# Designing a minibinder for the sheet edge of YbgC

The binder covers an exposed β-strand edge and the neighbouring helix on YbgC, an acyl-CoA thioester hydrolase from Alphaproteobacteria. The edge offers free backbone groups, while aromatic, aliphatic and charged side chains line the surface beside it.

Target sequence: MDGTFHDKIHRLELRVYYEDTDFSGVVYHANYLKFAERGRSGFLRLAGVVHSDLLAQTPPLAFVVRAMKIDFVAPARIDDVLEVDTIFTTARGPRLTAVQTIRCARRLLWSAEIDAACIDLDGKPRRMPADTAEKMASWLVEQPPDFTKLQTSEGK

Starting binder, 92 residues: SKEEEEKYRFTLEIEFEKISPKGTKAKVKLTAPSPSEKLVLEVIDAFKELQKKYEKLGFIANNNKYLLEIVEKAEKYAKKGEFEKALKELSN

Computed backbone of the complex, before any changes:
């Protein structure tokens, strides 16, 4: 449900349904953003970082994407099983950064660099809670190899 | 095929310069071998998805009037096939 870890790489598997596609069964480009968000949230949850707990802070906190660099490589289609892989690279102060890929049957379909920030509900940057940073610390890969060119693995 | 993949491939860079109840402003750069109305409209939809997330956090859509006007102008240009103008509007 929330995915699994292999080393410090989180993987979420999900299937493409018609609700994700146009009439011809090709996934809408915006839906890759939703798949990627599910991957990031699954990673965070398994690490003990829960969005609703952040919203319960004083002041209430949330992570929002401040910047993304996305490469749309090839389409996903109806019934495809997608592998959403996530590595977090930074989690300190207000900053949370990640690199992600989406693959189907070992083929790269999509990749992104994600730059997120912890903010309050007025949009002001805030340091994430110290326990949030501590929970993420052992998972970080600060200098990942080129994630788009990693061997699409027969591993776990 | 490679030819279909090359026509499909593009890069999208988004940087939000301002995220607040007063408004959201972003810079957008789209790099594509053959931009099309479908591609530009799907980029616009990605902006709309991010706006929905900010609305859930209490950012009211009315505070994003500037962004809404840019999106509407970009959509009009895209539907006329004026894709460079549409992308220029998104980069305001």
């Amino acid at each position: 449900m929330d995915g699994t870890f292999h080393d410090k790489i989180h993987r979420l598997e999900l299937r493409v349904y018609y609700e994700d596609t146009d009439f011809s069964g090709v996934v809408y480009h915006a839906n890759y953003l939703k798949f990627a968000e599910r991957g990031r949230s699954g990673f965070l949850r398994l690490a003990g970082v829960v969005h609703s707990d952040l919203l319960a802070q004083t002041p209430p906190l949330a992570f929002v994407v401040r910047a993304m660099k996305i490469d749309f490589v090839a389409p996903a289609r109806i019934d495809d099983v997608l592998e959403v892989d996530t590595i977090f690279t930074t989690a300190r102060g207000p900053r949370l950064t990640a690199v992600q890929t989406i693959r189907c049957a070992r083929r790269l379909l999509w990749s992104a660099e994600i730059d997120a920030a912890c903010i309050d509900l007025d949009g002001k940057p805030r340091r994430m809670p110290a326990d949030t940073a501590e929970k993420m610390a052992s998972w970080l890969v600060e200098q990942p190899p080129d994630f788009t060119k990693l061997q699409t693995s027969e591993g776990k | 095929s490679k030819e279909e993949e090359e026509k499909y491939r593009f890069t999208l860079e988004i940087e939000f310069e301002k995220i607040s109840p007063k408004g959201t402003k972003a810079k957008v750069k789209l790099t594509a071998p053959s931009p099309s109305e479908k591609l530009v409209l799907e980029v616009i939809d990605a902006f709309k998805e991010l706006q929905k997330k900010y609305e859930k956090l209490g950012f009211i859509a009315n505070n994003n009037k500037y962004l809404l006007e840019i999106v509407e102008k970009a959509e009009k240009y895209a539907k006329k096939g004026e894709f460079e103008k549409a992308l220029k509007e998104l980069s305001n």

The binder's first strand extends the target's sheet, with its F10, L12, I14 and F16 making backbone hydrogen bonds to target F72, I70, M68 and R66, respectively. Its second helix lies along target H29, A30, K34 and E37. All structures and binding changes described here are computational predictions, not experimental observations.

## Trial 1: S34->K

S34->K leaves predicted binding about level with the starting design and is not kept. Neither serine nor the longer lysine makes a lasting target contact from this binder loop.

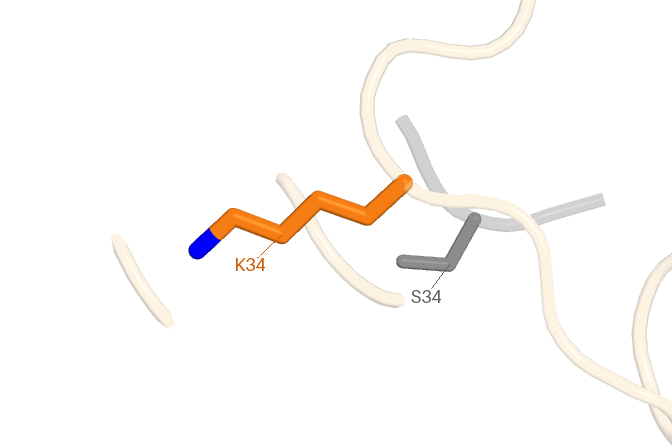
S34->K, with no target residue near enough to draw; close-ups show old side chains in gray, new ones in orange and target residues in blue. The close-ups each come from a single predicted structure, whose polar contacts are dashed; some don't hold up in repeat predictions, and the text doesn't count them.

## Trial 2: A32->P

The predicted effect of A32->P is neutral, so alanine stays. Proline restricts the backbone, but this loop position has no steady hold on the target either way.

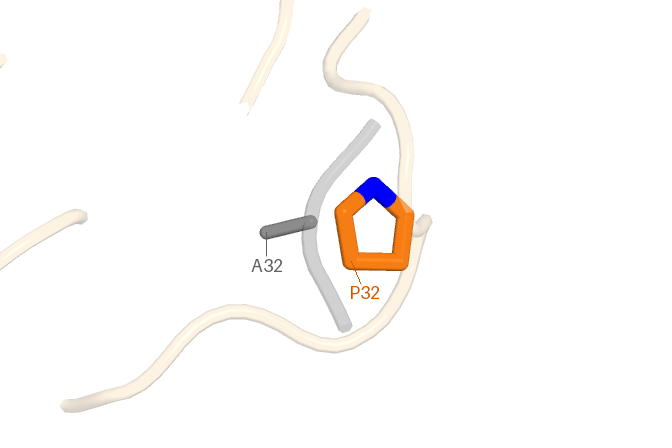
A32->P, with no target residue close enough to show.

## Trial 3: E15->Q

E15->Q makes little difference in silico and is set aside. The glutamate rests against target A67, whereas glutamine only grazes R66 and A67. Binder I19 gains contact with target V64, without a net benefit.

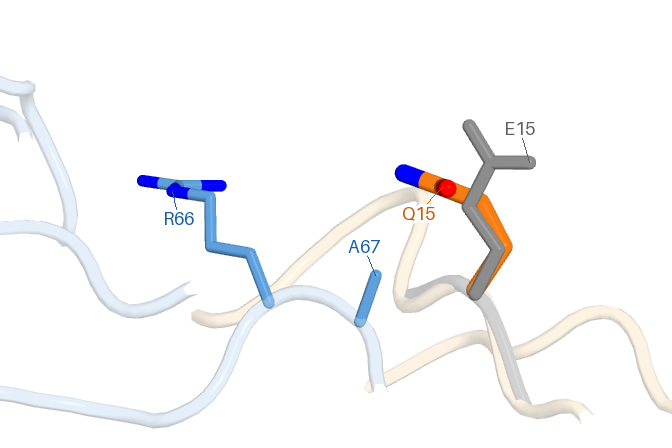
E15->Q beside target R66 and A67.

## Trial 4: L57->K

With L57->K, predicted binding is essentially unchanged, and the starting design stands. Neither side chain engages the target consistently from this loop. Elsewhere, binder Y8 loses its hydrogen bond to target H29 at no evident cost.

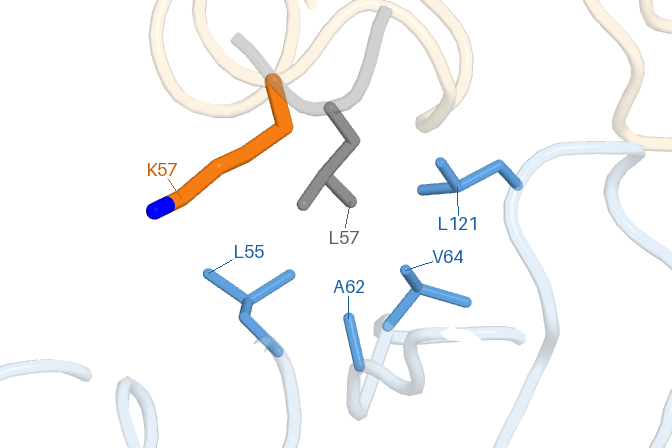
L57->K with target L55, A62, V64 and L121.

## Trial 5: D45->H

D45->H is also neutral in silico and is dropped. From the binder's second helix, aspartate brushes target A30, and histidine brushes Y28 as well. Such glancing contacts probably contribute little.

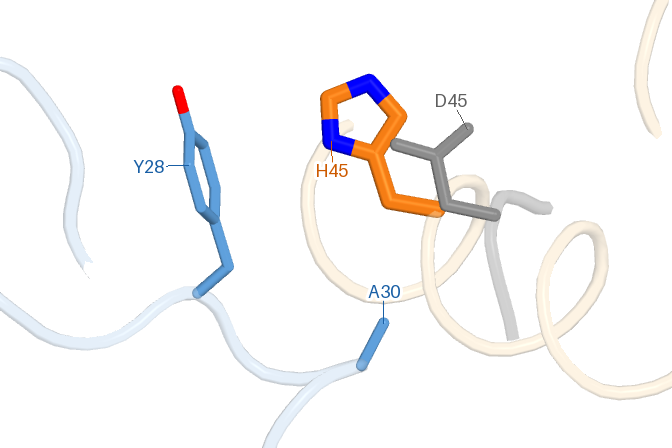
D45->H near target Y28 and A30.

## Trial 6: F10->S

F10->S gives a better predicted binder, which becomes the best design so far. Serine keeps the backbone hydrogen bond to target F72 but gives up the ring's packing against H29 and F72. Binder L39 now reaches target H29, and binder E42 meets target Y28. Meanwhile, binder Y8 loses its hydrogen bond to target H29, and binder T11 leaves target K69. Removing the bulky ring may let the second helix settle more closely around H29.

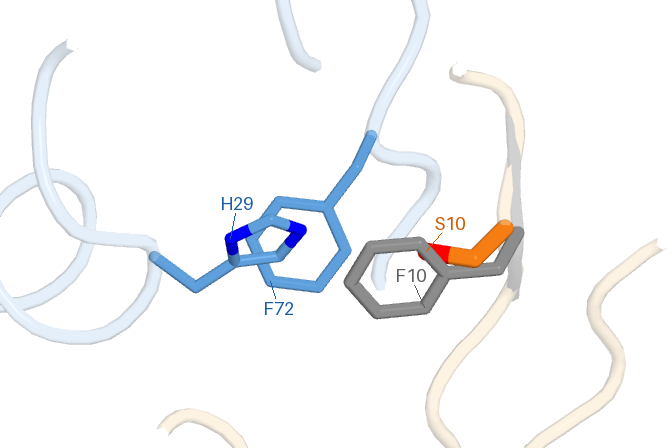
F10->S next to target H29 and F72.

## Trial 7: E13->D

E13->D underperforms the best design so far in silico and is rejected. Both acids lie against target K69, but the surroundings shift. Binder T11 trades its hydrogen bond to target D71 for simple packing, binder R9 forms a salt bridge with D71, and binder L50 loses target M68. Aspartate's weaker preference for β-strands is a plausible cause.

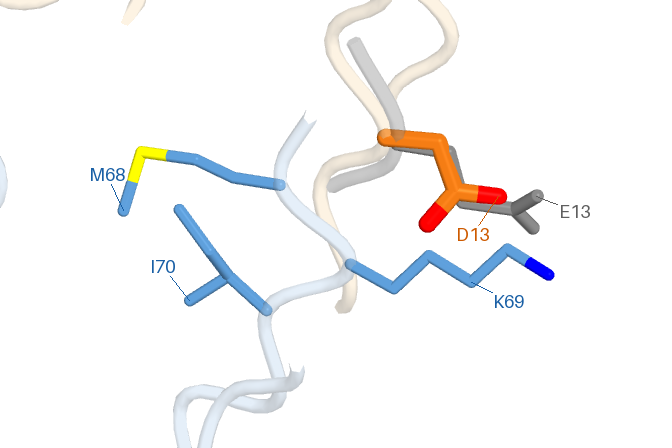
E13->D with target M68, K69 and I70.

## Trial 8: E42->S/L57->K

Together, E42->S/L57->K have no clear predicted effect, and the pair is not retained. Serine still touches target H29 and avoids the like charge of D22, but lacks glutamate's hydrogen bonds to H29 and its contact with Y28. At binder position 57, contact with target A62 gives way to a hydrogen bond to the F63 backbone, while binder F59 gains target L55, L61 and A62. Gains and losses may cancel.

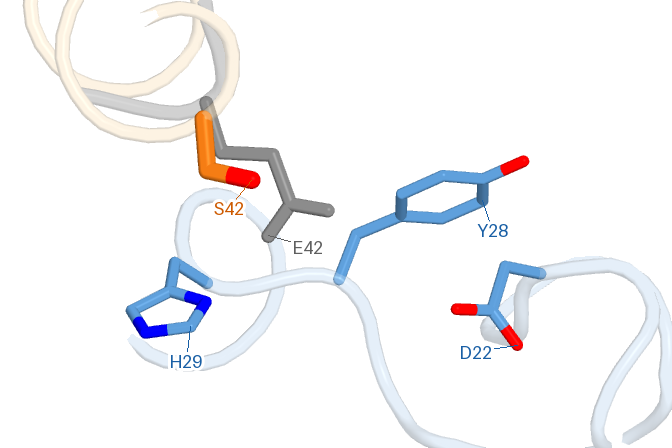
E42->S among target D22, Y28 and H29.

## Trial 9: E13->P

The predicted effect of E13->P is strongly negative, and glutamate stays. The glutamate lies against target K69, but the proline variant cannot be placed reliably, so its contacts are unknown. Proline likely distorts the strand between binder L12 and I14, which both pair with the target's edge.

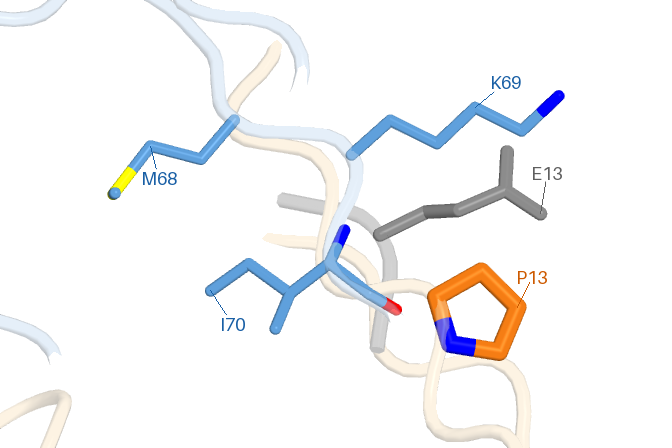
E13->P with target M68, K69 and I70.

## Trial 10: E42->H

E42->H roughly matches the best design so far in silico and is not adopted. Histidine preserves the packing against target Y28 and H29 and the hydrogen bonds to H29's side chain and backbone. It also replaces the like-charge approach to target D22 with a hydrogen bond, and binder K38 bonds to target S24. The contacts do not explain why this brings no gain.

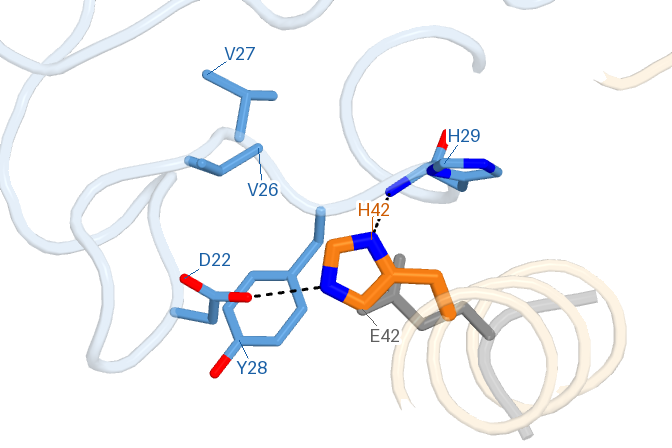
E42->H with target D22, V26, V27, Y28 and H29.

## Trial 11: L12->F/E42->Y

L12->F/E42->Y yields a poorer predicted binder and is discarded. Phenylalanine keeps the backbone pairing and packing with target I70 but loses leucine's contact with F72. Tyrosine hydrogen-bonds to target D22 and lies against Y28 and H29, yet no longer hydrogen-bonds to H29. Either large ring could be responsible, as neither is tested alone.

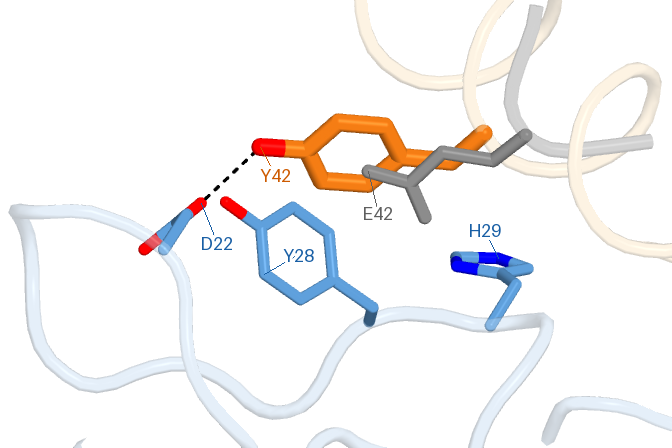
E42->Y beside target D22, Y28 and H29.

## Trial 12: L57->K

L57->K, now alone on the S10 background, outperforms the best design so far in silico and is carried forward. Leucine touches target A62 here, whereas lysine has no stable partner. Binder F59 gains target L55, P60 and L61, so the benefit may be indirect.

The same mutation is neutral in trial 4, so context seems to matter. Comparison with trial 8 also suggests that E42->S carries a cost that masks this gain.

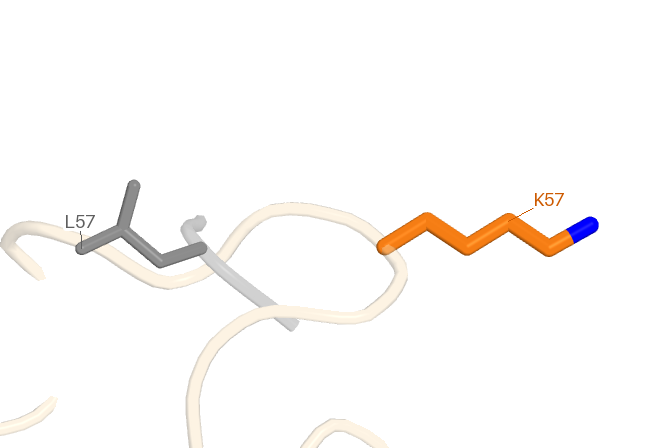
L57->K, with the old binder laid onto the new pose and no target residue near enough to draw.

## Trial 13: E15->R/P35->L

For E15->R/P35->L the predicted effect is positive, and both mutations join the best design so far. In this background, binder E15 forms a salt bridge with target R66. Arginine pairs with target D115 instead and keeps the contact with A67. Binder position 35 has no persistent contact before or after. The new salt bridge is the more obvious explanation, but a contribution from the loop cannot be excluded.

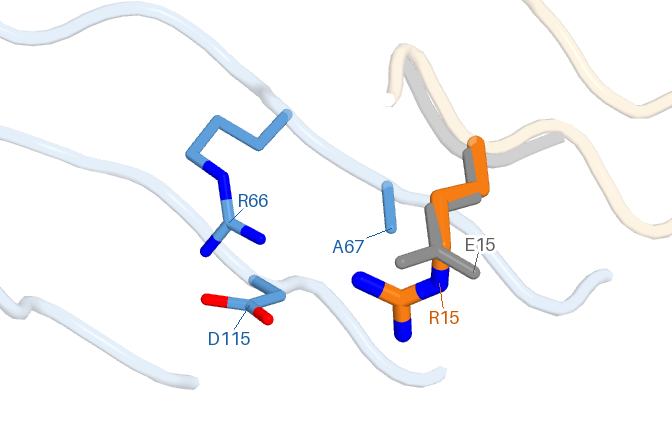
E15->R with target R66, A67 and D115.

## Trial 14: E42->D/A46->E

E42->D/A46->E produces a far poorer predicted binder and is rejected. The shorter aspartate touches target H29 but loses the hydrogen bonds to it and the contact with Y28. At binder position 46, glutamate replaces a methyl group nestled against target A30 and L33, and reaches H29 too. Binder E49 also loses target K34. Lost hydrogen bonds and a charge pressed into a largely nonpolar spot could both contribute.

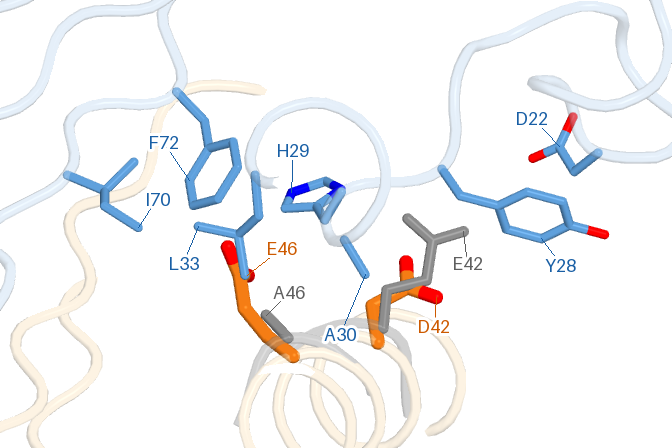
E42->D/A46->E with target D22, Y28, H29, A30, L33, I70 and F72.

## Trial 15: F59->N

Predicted binding holds steady with F59->N, which is not kept. By now binder F59 only skims target L121, and asparagine similarly skims D122. The F59 packing seen in trial 12 is apparently not a lasting feature of the interface.

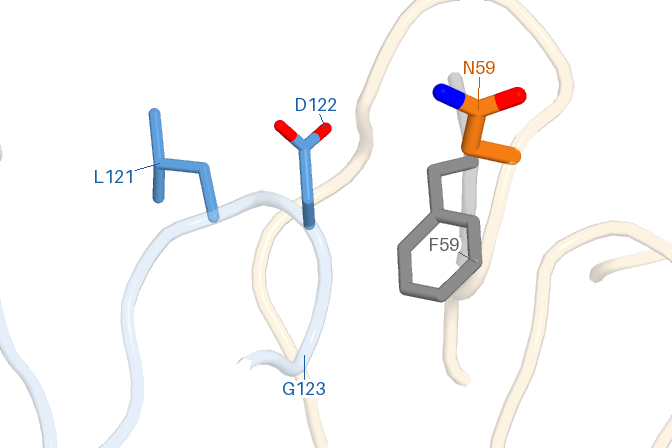
F59->N near target L121, D122 and G123.

## Trial 16: T24->L/K53->M

T24->L/K53->M comes out about even in silico, and neither mutation is retained. Binder position 24 makes no steady contact in either form. Methionine trades lysine's salt bridge with target E37 for packing, while removing a positive charge near target R40, and these effects may offset each other. Elsewhere, binder K57 gains a hydrogen bond to the target F63 backbone, and binder E42 loses its bond to the side chain of target H29.

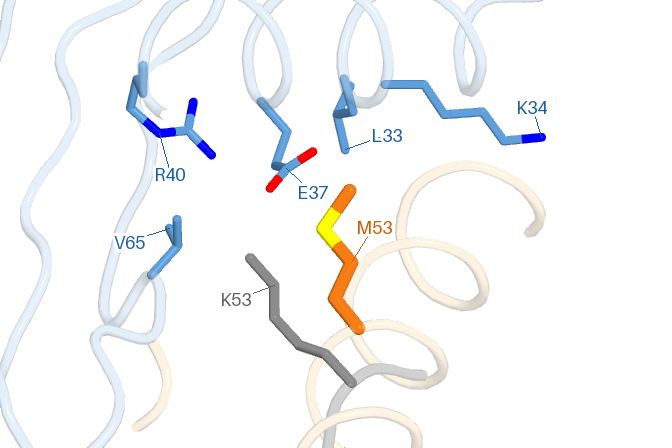
K53->M with target L33, K34, E37, R40 and V65.

## Trial 17: Y54->F

Y54->F has a neutral predicted effect, so tyrosine remains. The ring still sits against target V64, but the hydrogen bond to the V65 backbone disappears. The hydroxyl therefore seems dispensable.

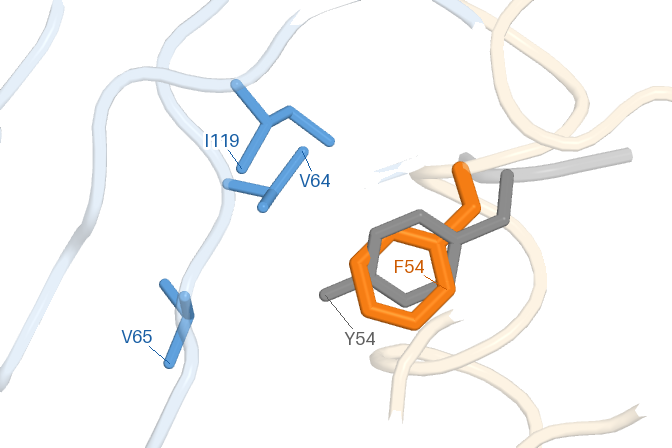
Y54->F beside target V64, V65 and I119.

## Trial 18: Y54->F/K57->I

Y54->F/K57->I is neither a better nor a poorer predicted binder, and is not adopted. Phenylalanine again keeps target V64 and loses the bond to V65. Binder K57 makes only marginal contact with target L121, and isoleucine does likewise with A62, V64 and L121. A positive charge at position 57 does not appear essential here.

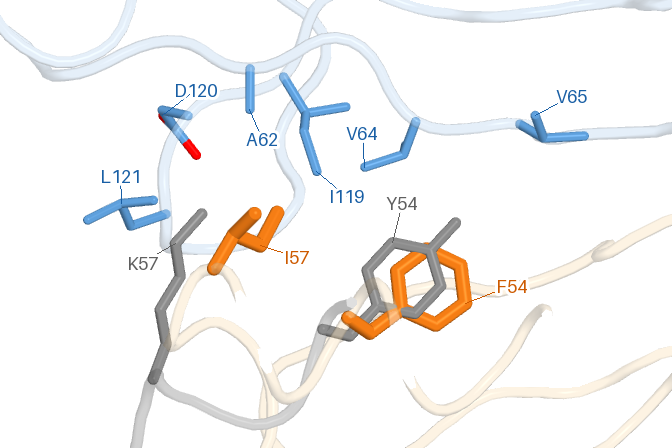
Y54->F/K57->I with target A62, V64, V65, I119, D120 and L121.

## The best design

The overall best comes from trial 13 and carries F10->S/E15->R/P35->L/L57->K. It is a far better predicted binder than the starting design, and its interface is modelled with confidence.

Final sequence: SKEEEEKYRSTLEIRFEKISPKGTKAKVKLTAPSLSEKLVLEVIDAFKELQKKYEKKGFIANNNKYLLEIVEKAEKYAKKGEFEKALKELSN

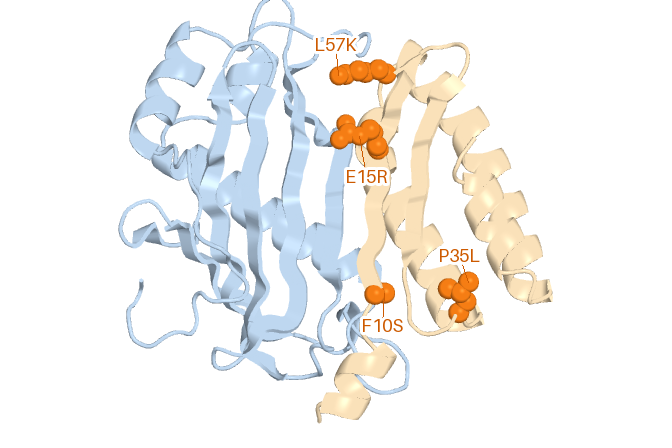
The final complex, with the target pale blue, the binder pale orange and side chains that differ from the start as orange spheres.

## What this target wants from a binder

The predictions favor a regular binder strand, with positions 10, 12, 14 and 16 paired to target F72, I70, M68 and R66. Small serine is preferred to phenylalanine at 10, and glutamate to aspartate or proline at 13. Leucine at 12 covers target I70 and F72. Arginine at 15 reaches target D115, though its benefit is seen only together with P35->L.

On the binder's second helix, position 42 appears to need a side chain that hydrogen-bonds to target H29 while lying against Y28, as glutamate and histidine do. Binder A46 and L50 supply nonpolar contact around target L33, and either tyrosine or phenylalanine at 54 covers target V64. From the first helix, Y8 spans target H29 and F72 to P75, although no trial varies it.

The predictions argue against strand-weakening residues at binder position 13, above all proline. They also disfavor combining large aromatics at 12 and 42, and especially a shortened acid at 42 with glutamate at 46. Positions with little target contact mostly tolerate change, although position 57 shows that their effect can depend on the rest of the design.